The target is a DUF4219 domain-containing protein from Araneus ventricosus, possibly a single domain of it, with the sequence: MNMPAESSPFAFPKLDGSNYTSWKEDMKIVLMARGCWSFIIGEDKPYPEQATEKEKIEYDWRKQRCYTTIYQGIERKFLPLIRHTTDGKEAWNILKSNFGPTSKDRLAVLSD

The starting binder is a nanobody (VHH) of 120 residues, with the sequence: DVQLVESGGGLVQPGGSLRLSCAASGFVSFLDNMGWFRQAPGKEREFIGSIHLATGVKFYAVSEKGRFTISRDNSKNTLYLQMNSLRPEDTAVYYCAAIRIGPEEQHIYWGQGTLVTVSS

Backbone model:
Amino acid sequence: MNMPAESSPFAFPKLDGSNYTSWKEDMKIVLMARGCWSFIIGEDKPYPEQATEKEKIEYDWRKQRCYTTIYQGIERKFLPLIRHTTDGKEAWNILKSNFGPTSKDRLAVLSD
Amino acid sequence: DVQLVESGGGLVQPGGSLRLSCAASGFVSFLDNMGWFRQAPGKEREFIGSIHLATGVKFYAVSEKGRFTISRDNSKNTLYLQMNSLRPEDTAVYYCAAIRIGPEEQHIYWGQGTLVTVSS
């Protein structure tokens, strides 16, 4: 399947409360390309005690980059949702919980 | 403002090698990262690897350990993907991507893709 033409040469919008599904996919691509997606899916481990100074610095930069990339990708009115953390995985999960559809959200709406 | 053109795809036998190229043009001096993704029919897009252009630091998907290598020329306008020990499961359209991180917005640029078929 070919990539959509509109995903080529475009700015993707900040998370605005109505675009979570597309924003999530675009942000995942950015996080992957910046070496940060492993933090979101829990596959990055803390560096071992034998890690070189370069490896420790690289890990710390990637971890910080994960959070700051997400932070810069959401509209200012939503920053209070994640401002209390500096952990990209926590920020990602907070945004998913607030903007993502779930069967519980759909069921709660129907029971009203 | 940034255009990416992939080339080098084609038919190759299992166990073979192939080198893909991605030529970047336009406002390339503002790019932060370039990388490779692929998408097989009926499957989700899969990250392969990327390079941070300012530092040369490379990132690879765990599943591609040792078989695929990203490199670029000295002009930093062409990204390469060297693929070795190819398997039928590597059959996909391969896409080059570039990322620009700005103070107010982020940009994702995609090429049109190049088909790689691994088959006897």
């Amino acid at each position: 399947m070919n990539m959509p033409a509109e995903s080529s040469p475009f700015a993707f919008p900040k998370l605005d409360g109505s675009n979570y599904t597309s924003w999530k996919e675009d942000m995942k691509i950015v996080l992957m390309a910046r070496g940060c997606w492993s933090f979101i899916i829990g596959e990055d481990k803390p560096y071992p005690e034998q890690a070189t100074e370069k490896e420790k610095i690289e890990y710390d930069w990637r971890k910080q980059r994960c959070y700051t990339t997400i932070y810069q990708g959401i509209e200012r009115k939503f920053l209070p949702l994640i401002r209390h953390t500096t952990d990209g995985k926590e920020a990602w999960n907070i945004l998913k919980s607030n903007f993502g559809p779930t069967s519980k959200d759909r069921l709660a709406v129907l029971s009203d | 403002d940034v255009q990416l053109v992939e080339s080098g795809g084609g038919l190759v036998q299992p166990g073979g090698s192939l080198r893909l190229s991605c030529a970047a043009s336009g406002f390339v001096s503002f790019l932060d990262n370039m990388g490779w993704f692929r998408q097989a029919p009926g499957k989700e897009r899969e990250f392969i690897g990327s390079i941070h252009l300012a530092t040369g630091v490379k990132f690879y998907a765990v599943s591609e350990k040792g078989r695929f290598t990203i490199s670029r020329d000295n002009s930093k306008n062409t990204l390469y993907l060297q693929m070795n020990s190819l398997r039928p499961e590597d059959t996909a359209v391969y896409y080059c991507a570039a990322i620009r991180i700005g103070p107010e917005e982020q940009h994702i640029y995609w090429g049109q893709g190049t088909l790689v078929t691994v088959s006897s």

The site combines a largely hydrophobic helical surface, running from target D26 to R34, with a stretch near the target's N-terminus, F10 to F12. Binder framework residues F37, F47 and W110 lie against the helix, while N33 of CDR1 and S50 and F59 of CDR2 gather at its end. CDR3 touches both parts of the site and forms main-chain hydrogen bonds with target F10 and F12. Residues are numbered sequentially along each chain, without an antibody numbering scheme.

Each step compares a variant with the reference, the best design up to that point. All structures and effects on binding described here are predicted by a model, and none is an experimental observation.

## Step 1: F59D

The CDR2 mutation F59D makes the nanobody less likely to bind, by the model. Binder F59 rests against target R34, G35 and R62, whereas aspartate reaches only G35. The pose shifts, and binder F47 loses contact with target A33. A negative charge might seem suited to these arginines, but they appear to favor a broad ring lying along their side chains.

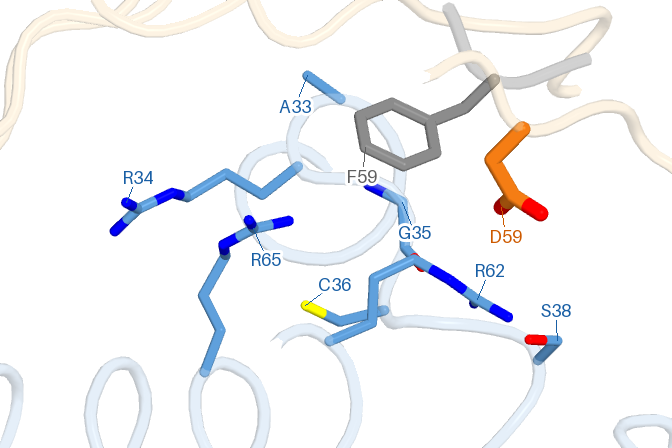
F59D near target R34, G35 and R62, with the old side chain in gray, the new one in orange and target residues in blue. These views use one predicted model apiece and draw its polar contacts as dashes; the text counts only contacts that most of the models share.

## Step 2: S50V and F59S

With S50V and F59S together, predicted binding becomes far less likely. In the reference, binder S50 sits against target A33 and hydrogen-bonds to its backbone. Valine has no hydroxyl for that bond, and serine at 59 lacks the ring that meets the target's arginines. The variant cannot be placed reliably, and either loss could be responsible.

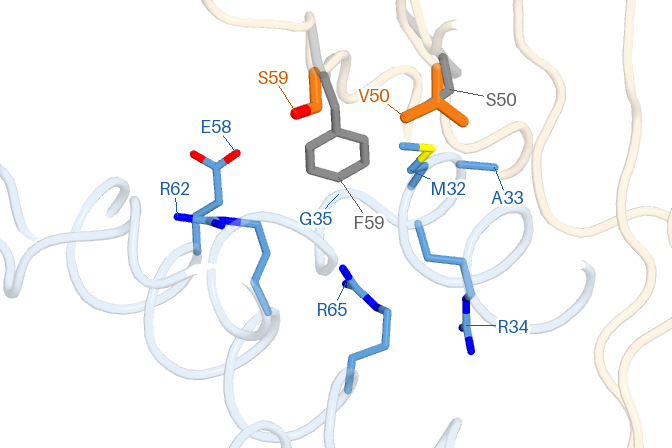
S50V and F59S, laid onto the reference pose, near target A33, R34, G35 and R62.

## Step 3: S50Y and Y109F

The model rates a variant carrying S50Y and Y109F as much less likely to bind. Binder Y109, in CDR3, has no consistent target contact to lose, so suspicion falls on position 50, where tyrosine is probably too large to take serine's place against target A33. No dependable pose emerges to confirm this, and neither mutation is tested alone.

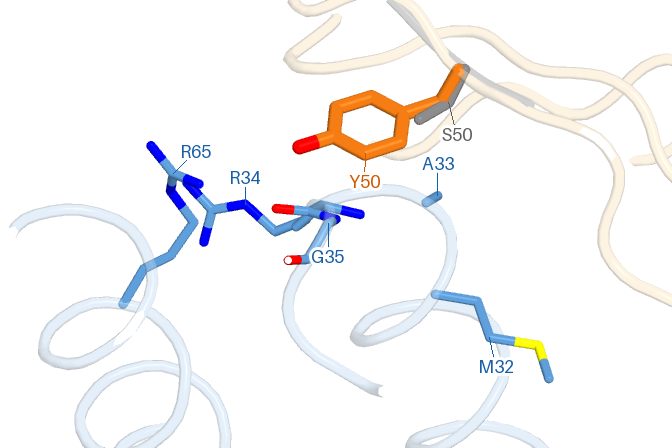
S50Y, superimposed on the reference pose, beside target M32, A33 and R34.

## Step 4: S50G and I108V

Combining S50G with I108V also leaves the design far less likely to bind in the model. Binder I108, in CDR3, nestles among target F12, D26, I29 and V30 while its backbone bonds to that of F10. Valine shortens this side chain, and glycine removes the hydroxyl at 50. Both could loosen the fit, although the variant's placement is too uncertain to tell.

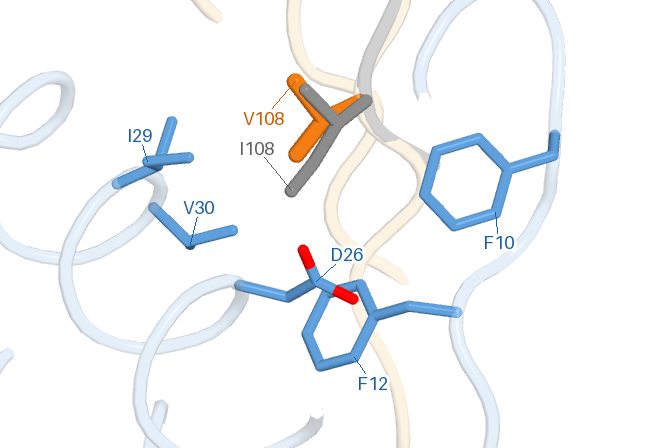
I108V, laid onto the reference pose, among target F10, F12, D26, I29 and V30.

## Step 5: F59T and H107L

F59T and H107L sharply lower the modelled likelihood of binding. Threonine offers much less surface than phenylalanine to target R34, G35 and R62, and leucine replaces a CDR3 histidine that touches target A11. The missing ring is a plausible cause, given step 1, but the model settles on no clear complex and the effects are not separated.

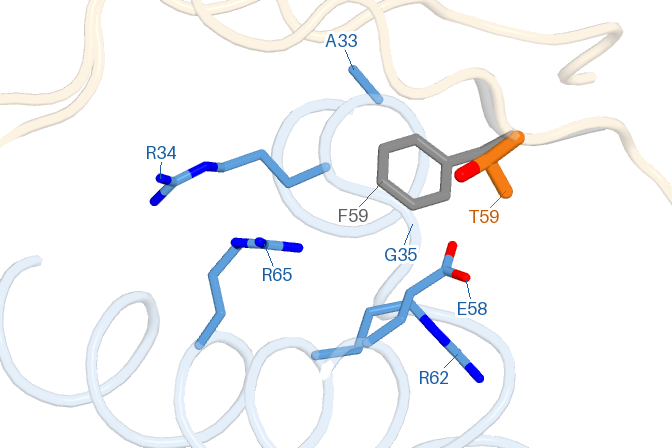
F59T, overlaid on the reference pose, near target R34, G35 and R62.

## Step 6: S50K and I99V

A variant with S50K and I99V is, by the model, far less likely to bind. Lysine puts a long, charged chain where serine fits against target A33, and valine trims a CDR3 residue that covers target V30 and A33. Crowding and lost hydrophobic contact are both possible, with no trustworthy pose to distinguish them.

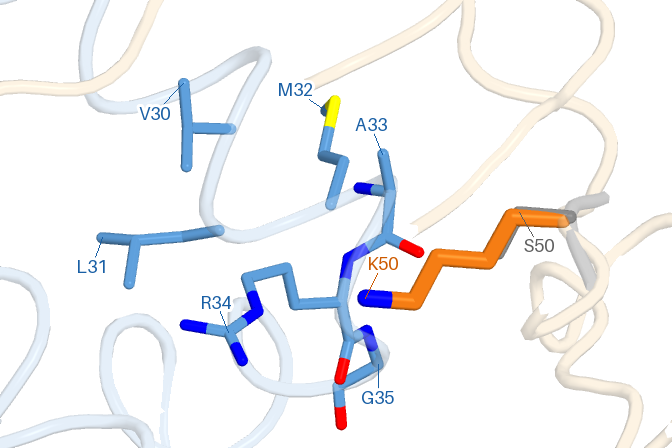
S50K, laid onto the reference pose, beside target V30, M32, A33 and R34.

## Step 7: S50R and I101L

Pairing S50R with I101L again makes predicted binding much less likely. Arginine is a poor match for serine's short hydrogen bond to target A33, while leucine reshapes the CDR3 side chain that leans on target R34. The new contacts cannot be assigned. Every replacement of binder S50 so far fares badly, which suggests a need for serine, although each comes with a second mutation.

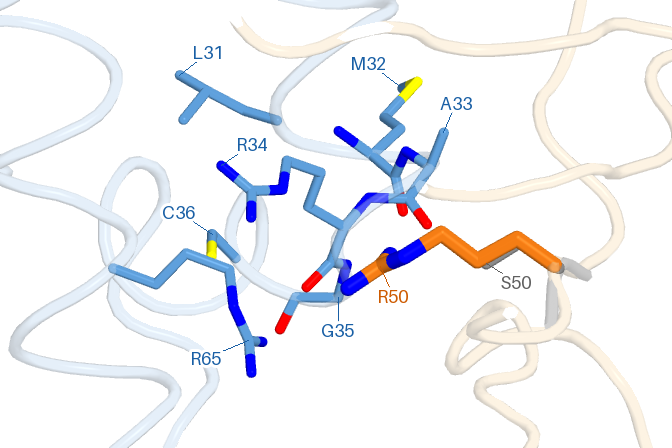
S50R, superimposed on the reference pose, near target A33, R34 and R65.

## Step 8: H52D

The single CDR2 mutation H52D yields a design that is more likely to bind, by the model. Histidine makes no lasting contact here, but aspartate forms a salt bridge with target R65. Unlike the aspartate at 59, it gains a charged partner without giving up an existing contact. H52D is carried forward in the new reference.

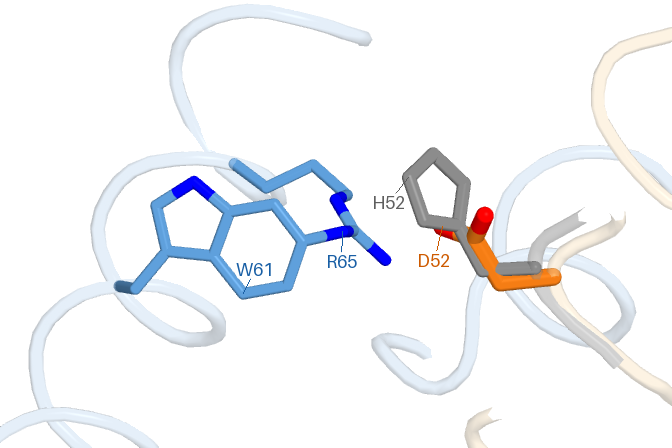
H52D with target W61 and R65.

## Step 9: D52T

Changing the same position again, with D52T, lowers the predicted likelihood of binding. The salt bridge to target R65 disappears, and neutral threonine finds no steady partner. Since neither histidine nor threonine matches aspartate, the benefit probably comes from negative charge more than from small size. The reference keeps D52.

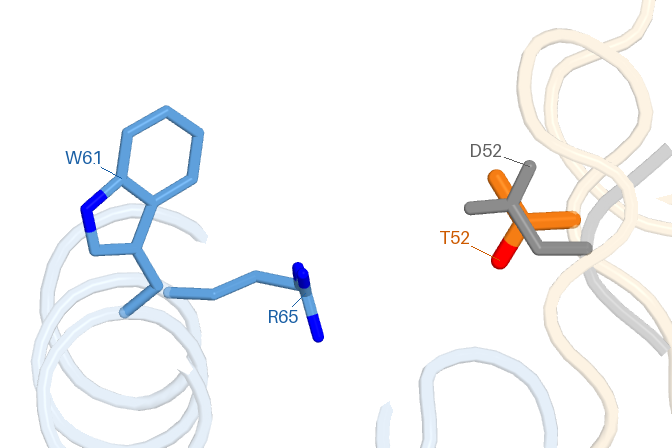
D52T with target W61 and R65.

## Step 10: I108A

With I108A alone, the nanobody is far less likely to bind, according to the model. Alanine can in principle keep the backbone bond to target F10, but its methyl group cannot span F12, D26, I29 and V30, and no reliable pose remains. This isolated change implies that the isoleucine side chain is an anchor of the interface.

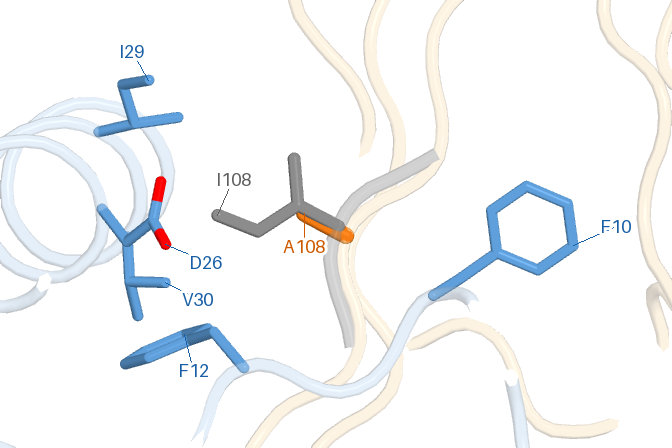
I108A, laid onto the reference pose, among target F10, F12, D26, I29 and V30.

## Step 11: F59H and H107L

The model finds the combination of F59H and H107L less likely to bind. Histidine at 59 retains target G35 but loses R34 and R62. Binder H107 touches target F10 and A11 in the current reference, and leucine keeps only A11. Elsewhere, binder E105 leaves target A11, and new contacts of binder V57 with target E58 and binder Y109 with target P9 do not compensate. A smaller, more polar ring seems an incomplete substitute for F59, though H107L may contribute.

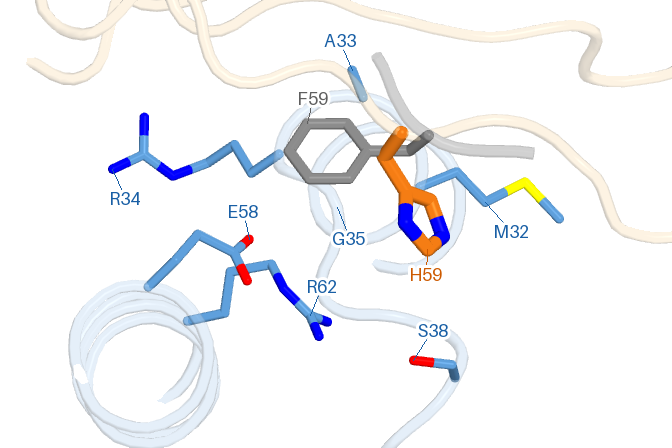
F59H near target R34, G35, E58 and R62.

## Step 12: V57K and I108K

Introducing lysines through V57K and I108K makes binding far less likely in the model. Binder V57, in CDR2, only grazes target E58. The lysines might be expected to pair with target E58 and D26, but no credible pose supports this. At 108, a charge would face the hydrophobic target residues F12, I29 and V30, which is probably costly.

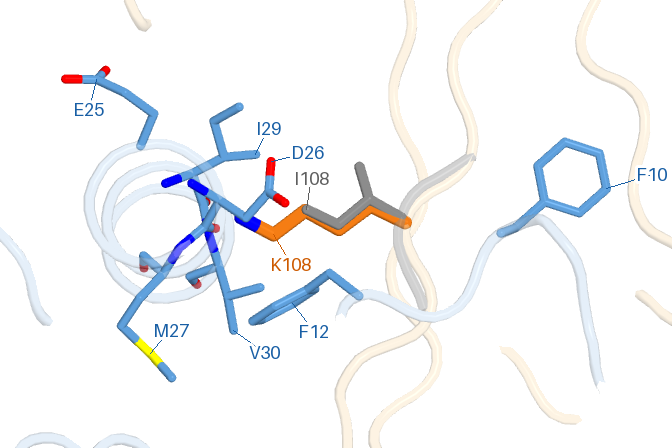
I108K, overlaid on the reference pose, among target F12, D26, I29 and V30.

## Step 13: F59L and I108Y

F59L with I108Y produces a large fall in the computed likelihood of binding. Leucine lacks the flat face that F59 presents to target R34 and R62, and tyrosine may be too bulky for the space between target F12 and I29. Shape thus seems to matter as well as hydrophobicity, but the pose is unresolved and neither mutation can be singled out.

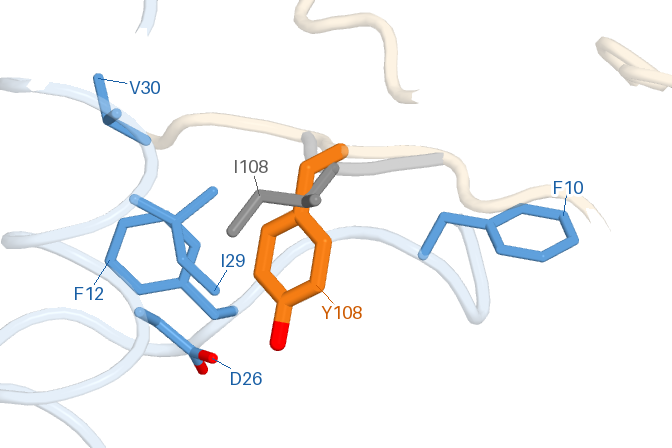
I108Y, laid onto the reference pose, among target F10, F12, D26, I29 and V30.

## Step 14: F30S and Q106F

The variant with F30S and Q106F is far more likely to bind, by the model. Binder Q106, in CDR3, touches target F12 and hydrogen-bonds to the backbone of T69. Phenylalanine gives up the T69 bond, preserves the main-chain bond with F12, and fills a pocket lined by target F12, M27, V30, T69, Q72 and G73. Binder D52 and F59 also gain contact with target W61, and the backbone of binder P103 bonds to target K14.

Binder position 30, in CDR1, has no steady target contact before or after. Burial of the new ring is therefore the likelier explanation, although this step does not isolate it. Both mutations enter the reference.

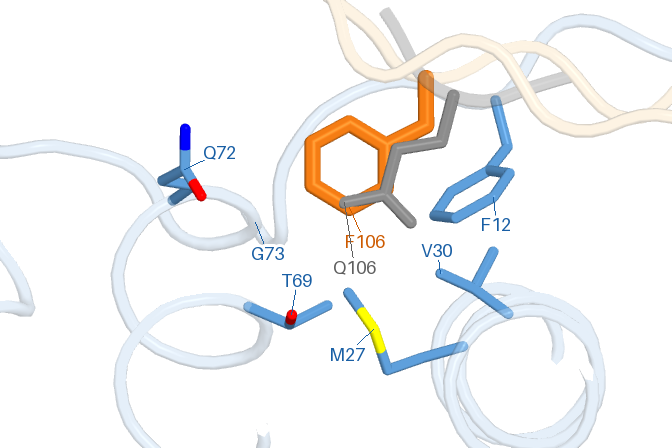
Q106F among target F12, M27, V30, T69, Q72 and G73.

## Step 15: I101F

A further phenylalanine in CDR3, from I101F, leaves the design much less likely to bind in the model. Isoleucine lies against target R34, whereas the ring finds no stable contact. The pose moves, separating binder F37 from target M32 and binder D52 and F59 from target W61. Extra bulk here apparently disturbs the seating of the whole nanobody.

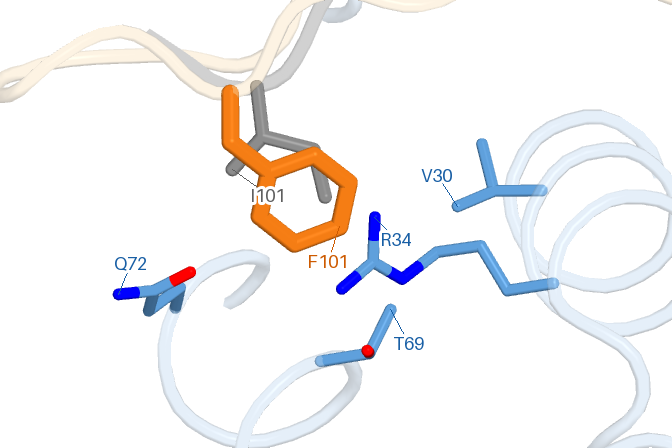
I101F near target V30, R34, T69 and Q72.

## Step 16: I101Y

Predicted binding is likewise far less likely with I101Y. Tyrosine trades the contact with target R34 for packing and a hydrogen bond with Q72. The pose again shifts, and the binder loses its D52 and F59 contacts with target W61 and its P103 bond to target K14. Both aromatic variants suggest limited room at 101, a cost that a new hydrogen bond does not repay.

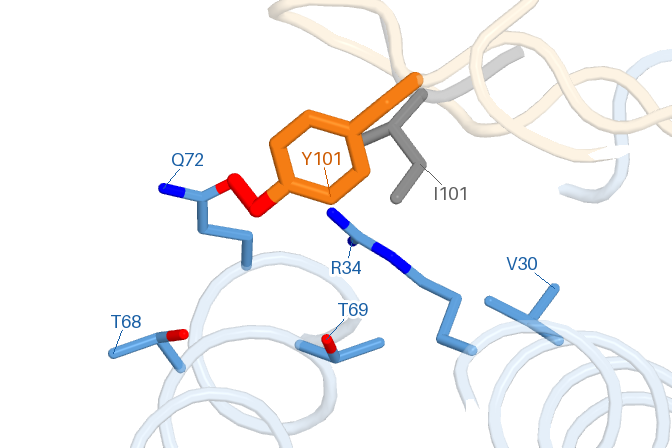
I101Y near target V30, R34, T69 and Q72.

## Step 17: N33A and E105Q

After N33A and E105Q, the design is about as likely to bind as the reference, by the model. Binder N33 hydrogen-bonds to target R34 and to the backbone of target A33, while the alanine that replaces it merely touches target A33. Glutamine at 105 meets target A11 as glutamate does. The asparagine's bonds and the glutamate's charge seem dispensable, unless the mutations offset each other. Neither is carried forward.

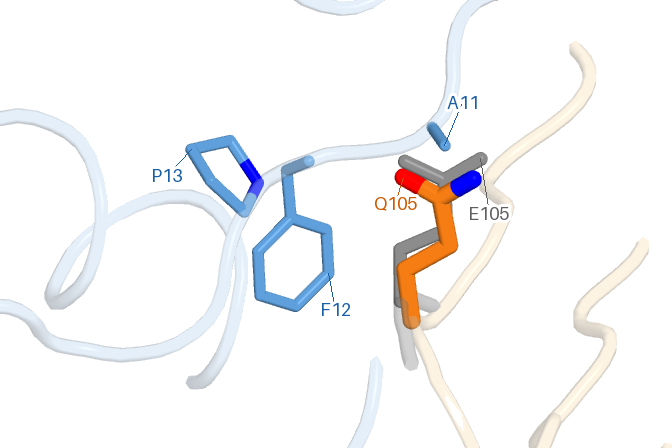
E105Q beside target A11, F12 and P13.

## Step 18: E104S and F106L

E104S together with F106L makes the nanobody less likely to bind, according to the model. Binder position 104 only brushes target K14 with either side chain. Leucine at 106 keeps its backbone bond and contact with target F12 but no longer reaches M27, V30, T69, Q72 or G73. The emptied pocket is the probable cause, in agreement with step 14, and the reference stands.

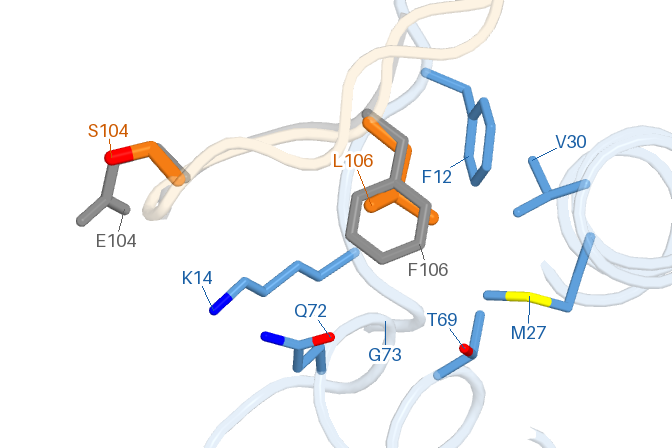
E104S and F106L near target F12, K14, M27, V30, T69 and Q72.

## The resulting design and its interface

The best design overall carries F30S, H52D and Q106F and is, by the model, far more likely to bind than the start. Its interface is predicted with confidence, and its sequence is: DVQLVESGGGLVQPGGSLRLSCAASGFVSSLDNMGWFRQAPGKEREFIGSIDLATGVKFYAVSEKGRFTISRDNSKNTLYLQMNSLRPEDTAVYYCAAIRIGPEEFHIYWGQGTLVTVSS

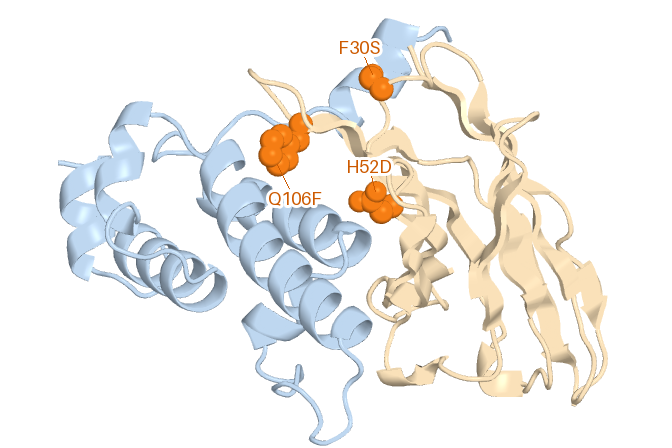
The whole complex, with the target in pale blue, the binder in pale orange and the side chains of F30S, H52D and Q106F as orange spheres.

For this target, the predictions favor a CDR3 that pairs its backbone with target F10 and F12 and presents hydrophobic side chains of the right size. Binder position 106 does best with phenylalanine, which reaches the pocket around target M27 and T69, and position 108 with isoleucine, set against target F12, I29 and V30. In CDR2, the model prefers aspartate at 52 opposite target R65, phenylalanine at 59 along target R34, W61 and R62, and probably serine at 50 against target A33. Binder F37, F47, I99 and W110 complete the hydrophobic cover of the helix, though their individual contributions are untested.

The predictions disfavor aromatic rings in place of binder I101, loss of the charge at 52, aspartate at 59 and alanine at 108. Other replacements tried at 50, 59 and 108 also fare poorly, on the weaker evidence of paired mutations, whereas binder positions 33 and 105 appear tolerant. In general, the model favors new contacts that leave the rest of the interface in place.